# Mutations in a nanobody against a tRNA-binding domain-containing protein

Target, a tRNA-binding domain-containing protein: MNRLKERTDYETFQKLDIRIGRIISVDSFPEARKPAYKLKIYFGDDIGILNSSAQITNYKPEDLLGRLVVAVVNFPPKRVANFISQVLVLGSITKDGVKLLSVDEGAVPGDYVA

Starting nanobody, numbered sequentially along its chain: QVQLQESGGGLVQAGGSLRLSCTTSGRTSSITGMSWFRQAPGEEREFVGAILLEVDATYYADSVKGRFTISRDNAKNTFYLQMNSLKTEDTAVYYCAAVRGGGGPSPSSVRYWGQGTQVTVSS

Folding the sequences together gives this model.
Amino acid sequence: MNRLKERTDYETFQKLDIRIGRIISVDSFPEARKPAYKLKIYFGDDIGILNSSAQITNYKPEDLLGRLVVAVVNFPPKRVANFISQVLVLGSITKDGVKLLSVDEGAVPGDYVA
Amino acid sequence: QVQLQESGGGLVQAGGSLRLSCTTSGRTSSITGMSWFRQAPGEEREFVGAILLEVDATYYADSVKGRFTISRDNAKNTFYLQMNSLKTEDTAVYYCAAVRGGGGPSPSSVRYWGQGTQVTVSS
Repeated sequence: MNRLKERTDYETFQKLDIRIGRIISVDSFPEARKPAYKLKIYFGDDIGILNSSAQITNYKPEDLLGRLVVAVVNFPPKRVANFISQVLVLGSITKDGVKLLSVDEGAVPGDYVA
Repeated sequence: QVQLQESGGGLVQAGGSLRLSCTTSGRTSSITGMSWFRQAPGEEREFVGAILLEVDATYYADSVKGRFTISRDNAKNTFYLQMNSLKTEDTAVYYCAAVRGGGGPSPSSVRYWGQGTQVTVSS
């Protein structure tokens, strides 16, 4: 059931640090309970490179490498098996897997998302 | 506009090495990566490998991992494909390509193509 979540406010939304990043590495993650990749994502020079565990094995690695993604970068690090995941890559949750958000040409790693 | 010119192709015996060059001119900020593709007669173009310009990260097709290496020389506006341990199945026309921002390294994501250079690997 996909009911509307409880109302919130703009101040709460602004606590999330959401950035554009570029996937620079995609590795297999056989230790994960659900199928996932280990990603390295570049968020510009101020933030640098952060790690993510992402359940996007519906994509081939070659279709992910170099791709711009939308991610929340300010959650506490999370241990997934033997890996520390630092960011949450955002996408549409579908029956066929996660479908990644896209951004127009011209966006660059480190751009804020509002 | 970006213009791309490959060079360094030729005939080489299996097990040998060859280095291809891709010289760029008219560089733009919209180009986020440089890729190598290859096409054998009667086949579709096949991704070989790419370099992401922001961090010099490289990635390769499984068929060439460990044998091919991409590098660049910014002073010469040149990208290289070092091909080692060549096999007869590596015979193809090799293309360098500049990819669009936000896209992966598929042929449909390529914004600019070079003209290609022939590599022939003999047994």

All structures and changes in binding described here are computed predictions, not measurements.

## Step 1: V55M+G103Y

These mutations enlarge the binder's V55 in CDR2 and G103 in CDR3. Neither has assignable contacts, because the starting design, the initial baseline, cannot be placed reliably on the target. In the V55M+G103Y variant, predicted binding is weaker than in the baseline. Its placement is also uncertain, so contacts cannot explain the loss.

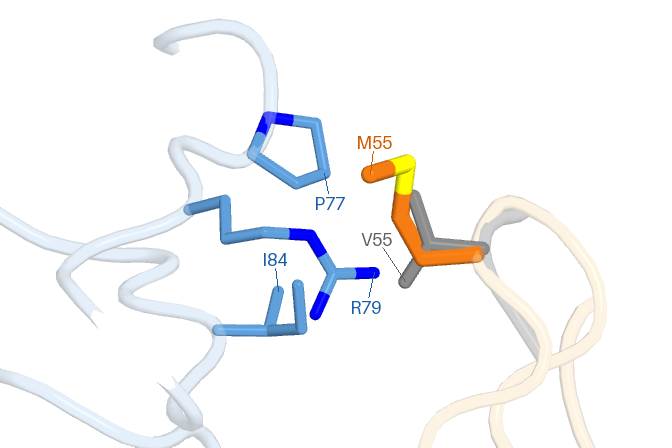
V55M near target P77, R79 and I84, with the old binder laid onto the new pose (old side chain gray, new orange, target residues blue). Each close-up shows one of several predicted models, with close polar atoms joined by dashes; the text counts only contacts that most of the models share.

## Step 2: V55Y

The binder's V55, its partners still unknown, becomes an aromatic tyrosine. The resulting nanobody is predicted to be a looser binder than the baseline. No dependable binding mode emerges to suggest why, and valine stays.

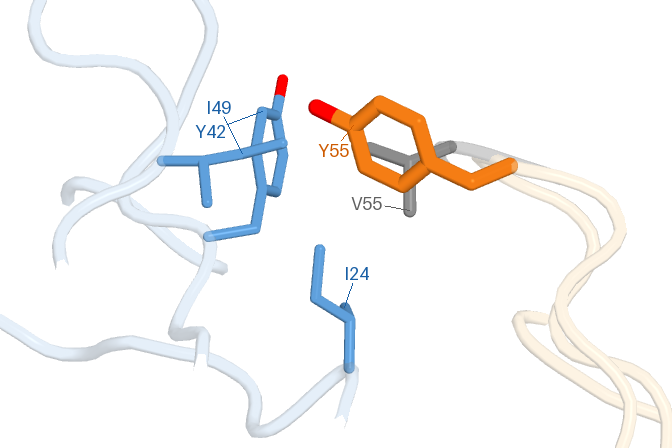
V55Y with target I24, Y42 and I49.

## Step 3: L52T+G101D

The binder's L52 in CDR2 becomes smaller and polar, while G101 in CDR3 gains a negative charge. Neither has established contacts. L52T+G101D is flagged for a predicted loss of affinity. The complex remains too uncertain to interpret, and both mutations are dropped.

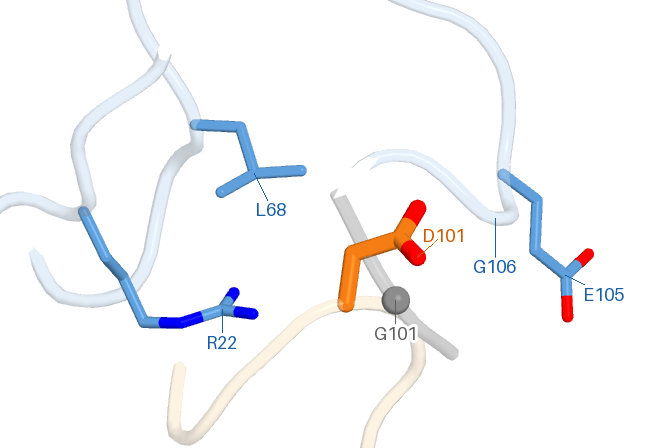
G101D with target R22, L68, E105 and G106.

## Step 4: Y59V+R111K

This pair removes the ring of the binder's Y59 in CDR2 and swaps one basic residue for another in CDR3, again without known partners. Comparing Y59V+R111K with the baseline, the predicted advantage goes to the baseline. The variant has no trustworthy orientation either, leaving the cause open.

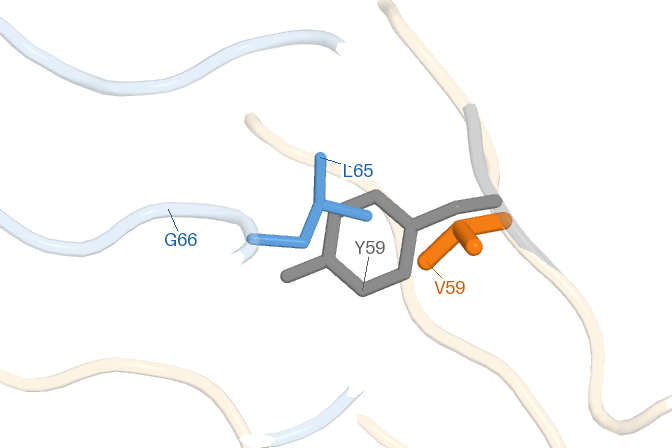
Y59V with target L65 and G66.

## Step 5: P105V

Valine replaces the binder's P105 in CDR3, whose contacts are undefined. In simulations of the complex, the P105V variant is predicted to bind more favorably than the baseline and takes its place.

The nanobody now adopts a credible pose, with V105 resting against target E62 and L65 and forming backbone-to-backbone hydrogen bonds with both. Proline lacks an amide hydrogen and restricts the chain, so its removal plausibly lets the loop pair with the target's backbone.

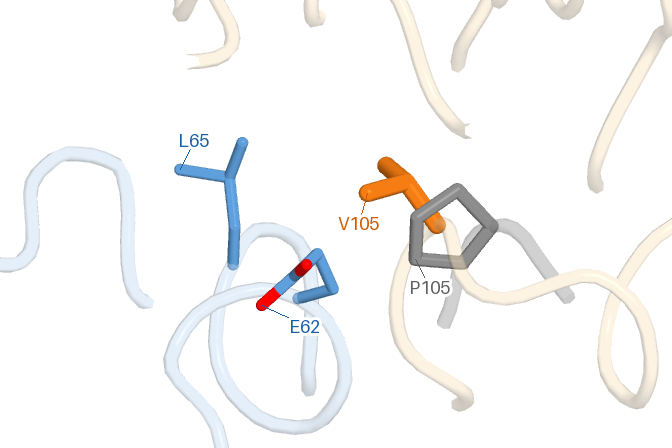
P105V with target E62 and L65.

## Step 6: E54K+G102Y

Lysine replaces the binder's E54 in CDR2, which lies against target R22, Y42 and P109 and forms a salt bridge with that arginine. Tyrosine replaces G102 in CDR3, whose backbone bonds to that of target L68. E54K+G102Y leaves the predicted hold on the target far looser than the baseline's.

The defined pose disappears. Repulsion between lysine and target R22 could contribute, as could the bulky tyrosine, but the effects cannot be separated.

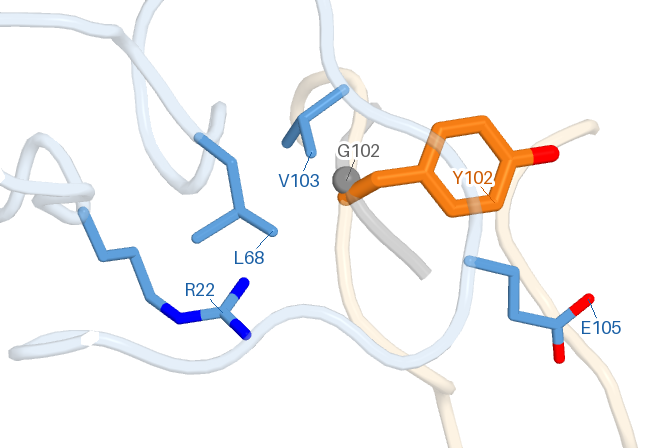
G102Y with target R22, L68, V103 and E105.

## Step 7: G103N

Asparagine replaces the binder's G103, which only grazes target G66 and R67. In the G103N variant, computed binding is far weaker than in the baseline, and the nanobody can no longer be placed reliably. Such light contact suggests that glycine matters for another reason, perhaps by fitting a narrow space or allowing an unusual backbone turn.

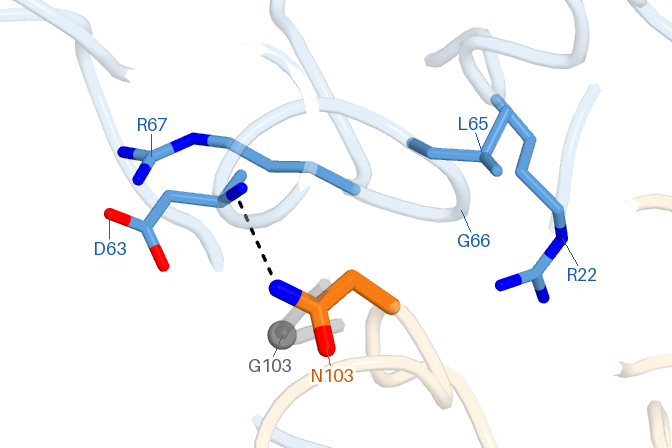
G103N with target R22, D63, L65, G66 and R67.

## Step 8: E54R

This mutation alone reverses the charge of the binder's E54, the salt-bridge partner of target R22. The result is expected to be a looser binder than the baseline.

R54 contacts and hydrogen-bonds to target Y42 and forms a salt bridge with target D45, but no longer engages target R22 or P109. The new interactions apparently fail to compensate for the original charge pair and packing.

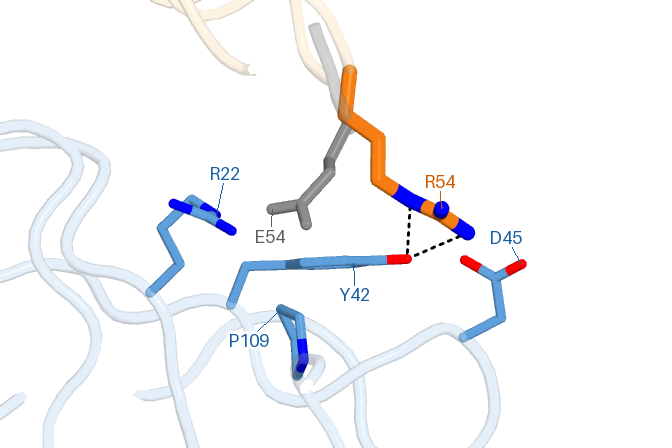
E54R with target R22, Y42, D45 and P109.

## Step 9: G103Y+R111L

The binder's G103, brushing target G66 and R67, becomes tyrosine, and its R111, which has no persistent target contact, becomes leucine. G103Y+R111L is flagged for a large predicted loss of affinity. No reliable pose remains. This agrees with the apparent need for glycine in step 7, although R111L may also contribute.

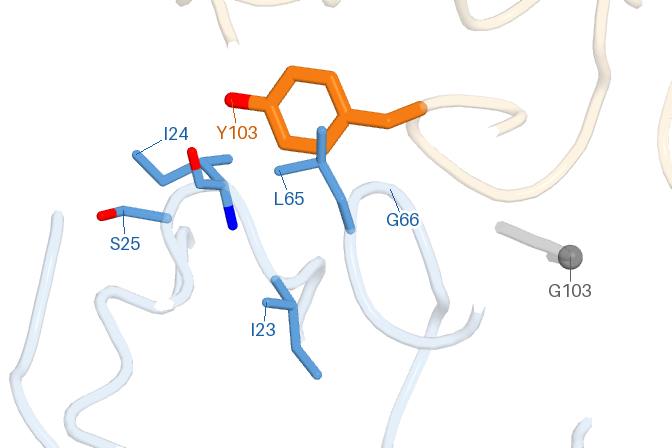
G103Y near target I23, I24, S25, L65 and G66, with the variant laid onto the earlier design's pose.

## Step 10: S106N

Asparagine replaces the binder's S106 in CDR3, which hydrogen-bonds to target D63. Between S106N and the baseline, predicted binding is roughly a tie.

N106 keeps that bond and adds packing against target D63, but the binder's V105 loses its backbone bond to target E62. The changes may cancel, and serine is retained.

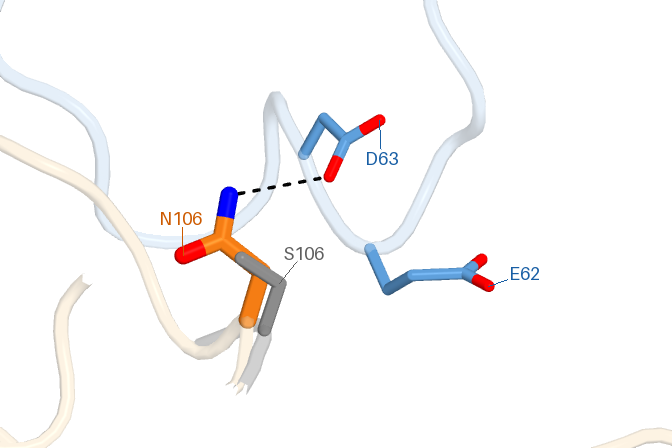
S106N with target E62 and D63.

## Step 11: L52I+Y59W

Both mutations lie in CDR2, where the binder's L52 touches target I24, L65 and G66, and its Y59 leans on target L65. In the modelled complex, L52I+Y59W is predicted to bind more favorably than the baseline, and both mutations are carried forward with P105V.

I52 keeps the same partners. W59 covers target P61 as well as L65 and hydrogen-bonds to the backbone of target V26, while the binder's S106 gains packing against target D63. Tryptophan's broad ring and NH donor plausibly suit this nonpolar patch, though neither mutation is tested alone.

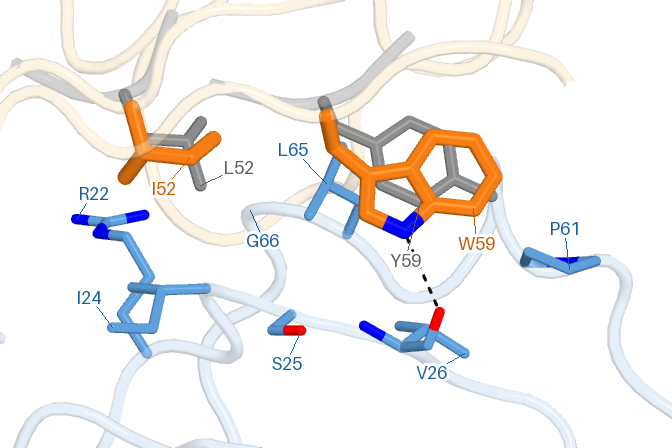
L52I+Y59W with target R22, I24, S25, V26, P61, L65 and G66.

## Step 12: E54D+G101Y

The binder's E54, which contacts target R22, Y42 and P109, is shortened. Its G101, whose backbone hydrogen-bonds to target R22, becomes tyrosine. E54D+G101Y leaves the computed hold much looser than the baseline's.

D54 preserves the salt bridge but no longer reaches target Y42 or P109. Y101 gives up the bond to target R22, instead touching target L68 and E105 and bonding to the backbone of target A107. Poorer anchoring around the arginine may explain the loss, through either mutation or both.

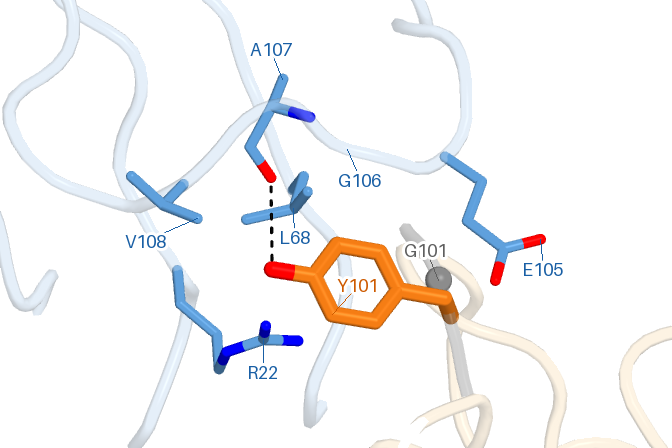
G101Y with target R22, L68, E105, G106, A107 and V108.

## Step 13: V55F+G101R

Phenylalanine replaces the binder's V55, which sits against target I24 and Y42, and arginine replaces its G101, the backbone partner of target R22. In the V55F+G101R variant, predicted binding is far weaker than in the baseline.

The pose becomes uncertain. The ring may crowd a site that fits valine, and the new positive charge may be unwelcome near target R22.

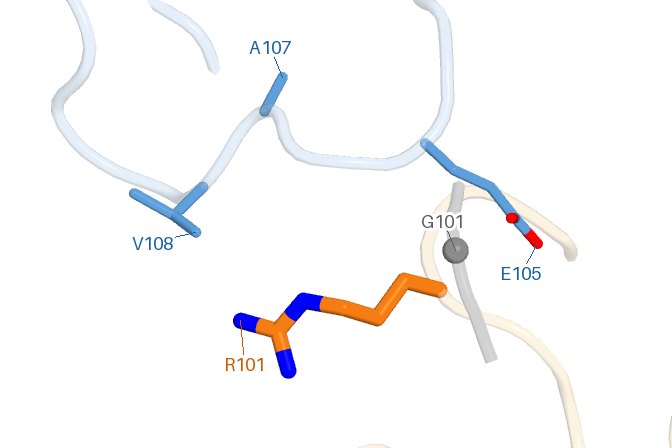
G101R with target E105, A107 and V108.

## Step 14: G102P+G104P

Two CDR3 glycines become prolines. The binder's G102 pairs with the backbone of target L68, while its G104 only skims target E62, D63, L65, G66 and R67. The resulting nanobody is predicted to be a tighter binder and becomes the baseline.

P102 keeps the backbone bond and nestles against target L68, V103 and E105. P104 meets target D63, L64 and R67. Added packing and a stiffer loop probably outweigh the loss of the backbone bond between binder V105 and target E62.

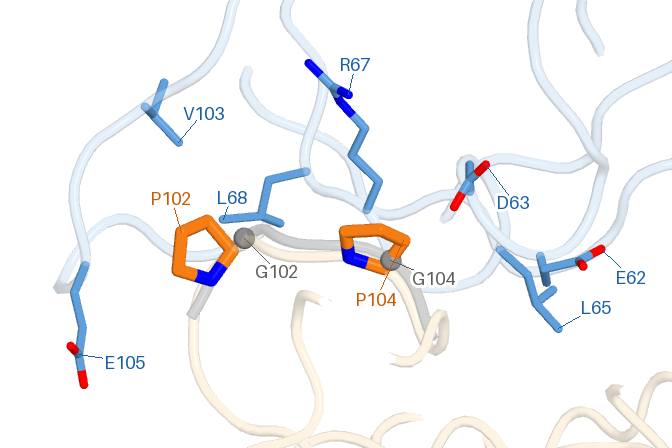
G102P+G104P with target E62, D63, L65, R67, L68, V103 and E105.

## Step 15: G101E+P104K

Charged residues replace the binder's G101, bonded to target R22, and its P104, seated against target D63, L64 and R67. G101E+P104K is flagged for a large drop in predicted affinity.

No convincing pose survives, despite an opposite charge on the target near each site. Loop shape may matter more here than charge pairing, although the responsible mutation is not isolated.

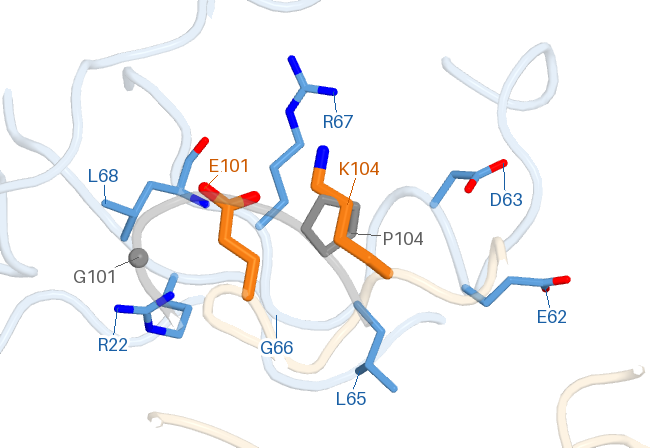
G101E+P104K near target R22, E62, D63, L65, G66, R67 and L68, with the variant laid onto the earlier design's pose.

## Step 16: P102G+S106G

The binder's P102, touching target L68, V103 and E105, reverts to glycine. Its S106, which contacts and hydrogen-bonds to target E62 and D63, also becomes glycine. Against the baseline, P102G+S106G is about tied in predicted binding and is not adopted.

Both glycines keep their backbone bonds, to target L68 and E62 respectively, while the other contacts vanish. In possible compensation, binder I52 regains target G66, and binder V105 recovers its bond to target E62. The tie hints that P104 matters more than P102 in the binder, though S106G clouds the comparison.

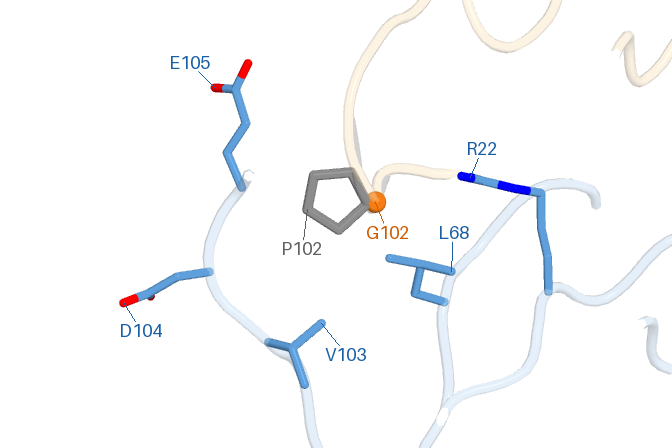
P102G with target R22, L68, V103, D104 and E105.

## L52I+Y59W+G102P+G104P+P105V

The best design is that of step 14, which has a confidently modelled interface and is predicted to bind far better than the start.

Its sequence: QVQLQESGGGLVQAGGSLRLSCTTSGRTSSITGMSWFRQAPGEEREFVGAIILEVDATWYADSVKGRFTISRDNAKNTFYLQMNSLKTEDTAVYYCAAVRGPGPVSPSSVRYWGQGTQVTVSS

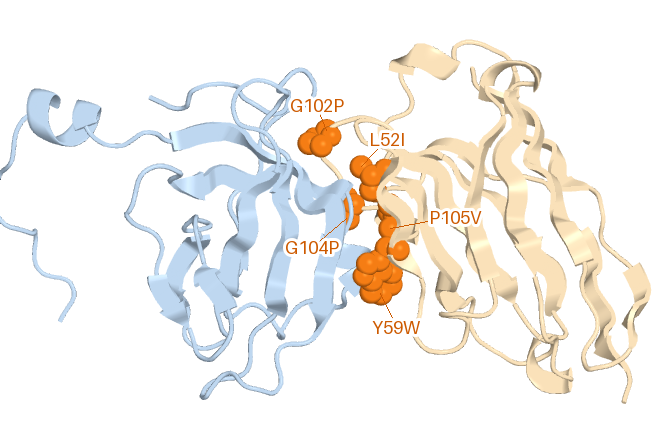
The whole final complex, with the target pale blue, the binder pale orange and the side chains that differ from the start as orange spheres.

The predictions favor a CDR3 that grips the target through its backbone: binder G101, P102, V105 and S106 bond to target R22, L68, L65 and E62, respectively. Valine in place of proline at binder position 105 is the only predicted gain traced to a single mutation. Prolines at 102 and 104 are favored as a pair around G103, while position 106 appears tolerant. Binder R100 adds a salt bridge to target E105.

In CDR2, the predictions favor glutamate at 54 to pair with target R22, compact hydrophobic residues at 52 and 55 against target I24, and, alongside I52, tryptophan at 59 over target P61 and L65.

They argue against a positive charge at binder position 54, a larger residue at 55 and replacement of G103. Binder G101 also seems best kept, although every unfavorable substitution there comes with a second mutation.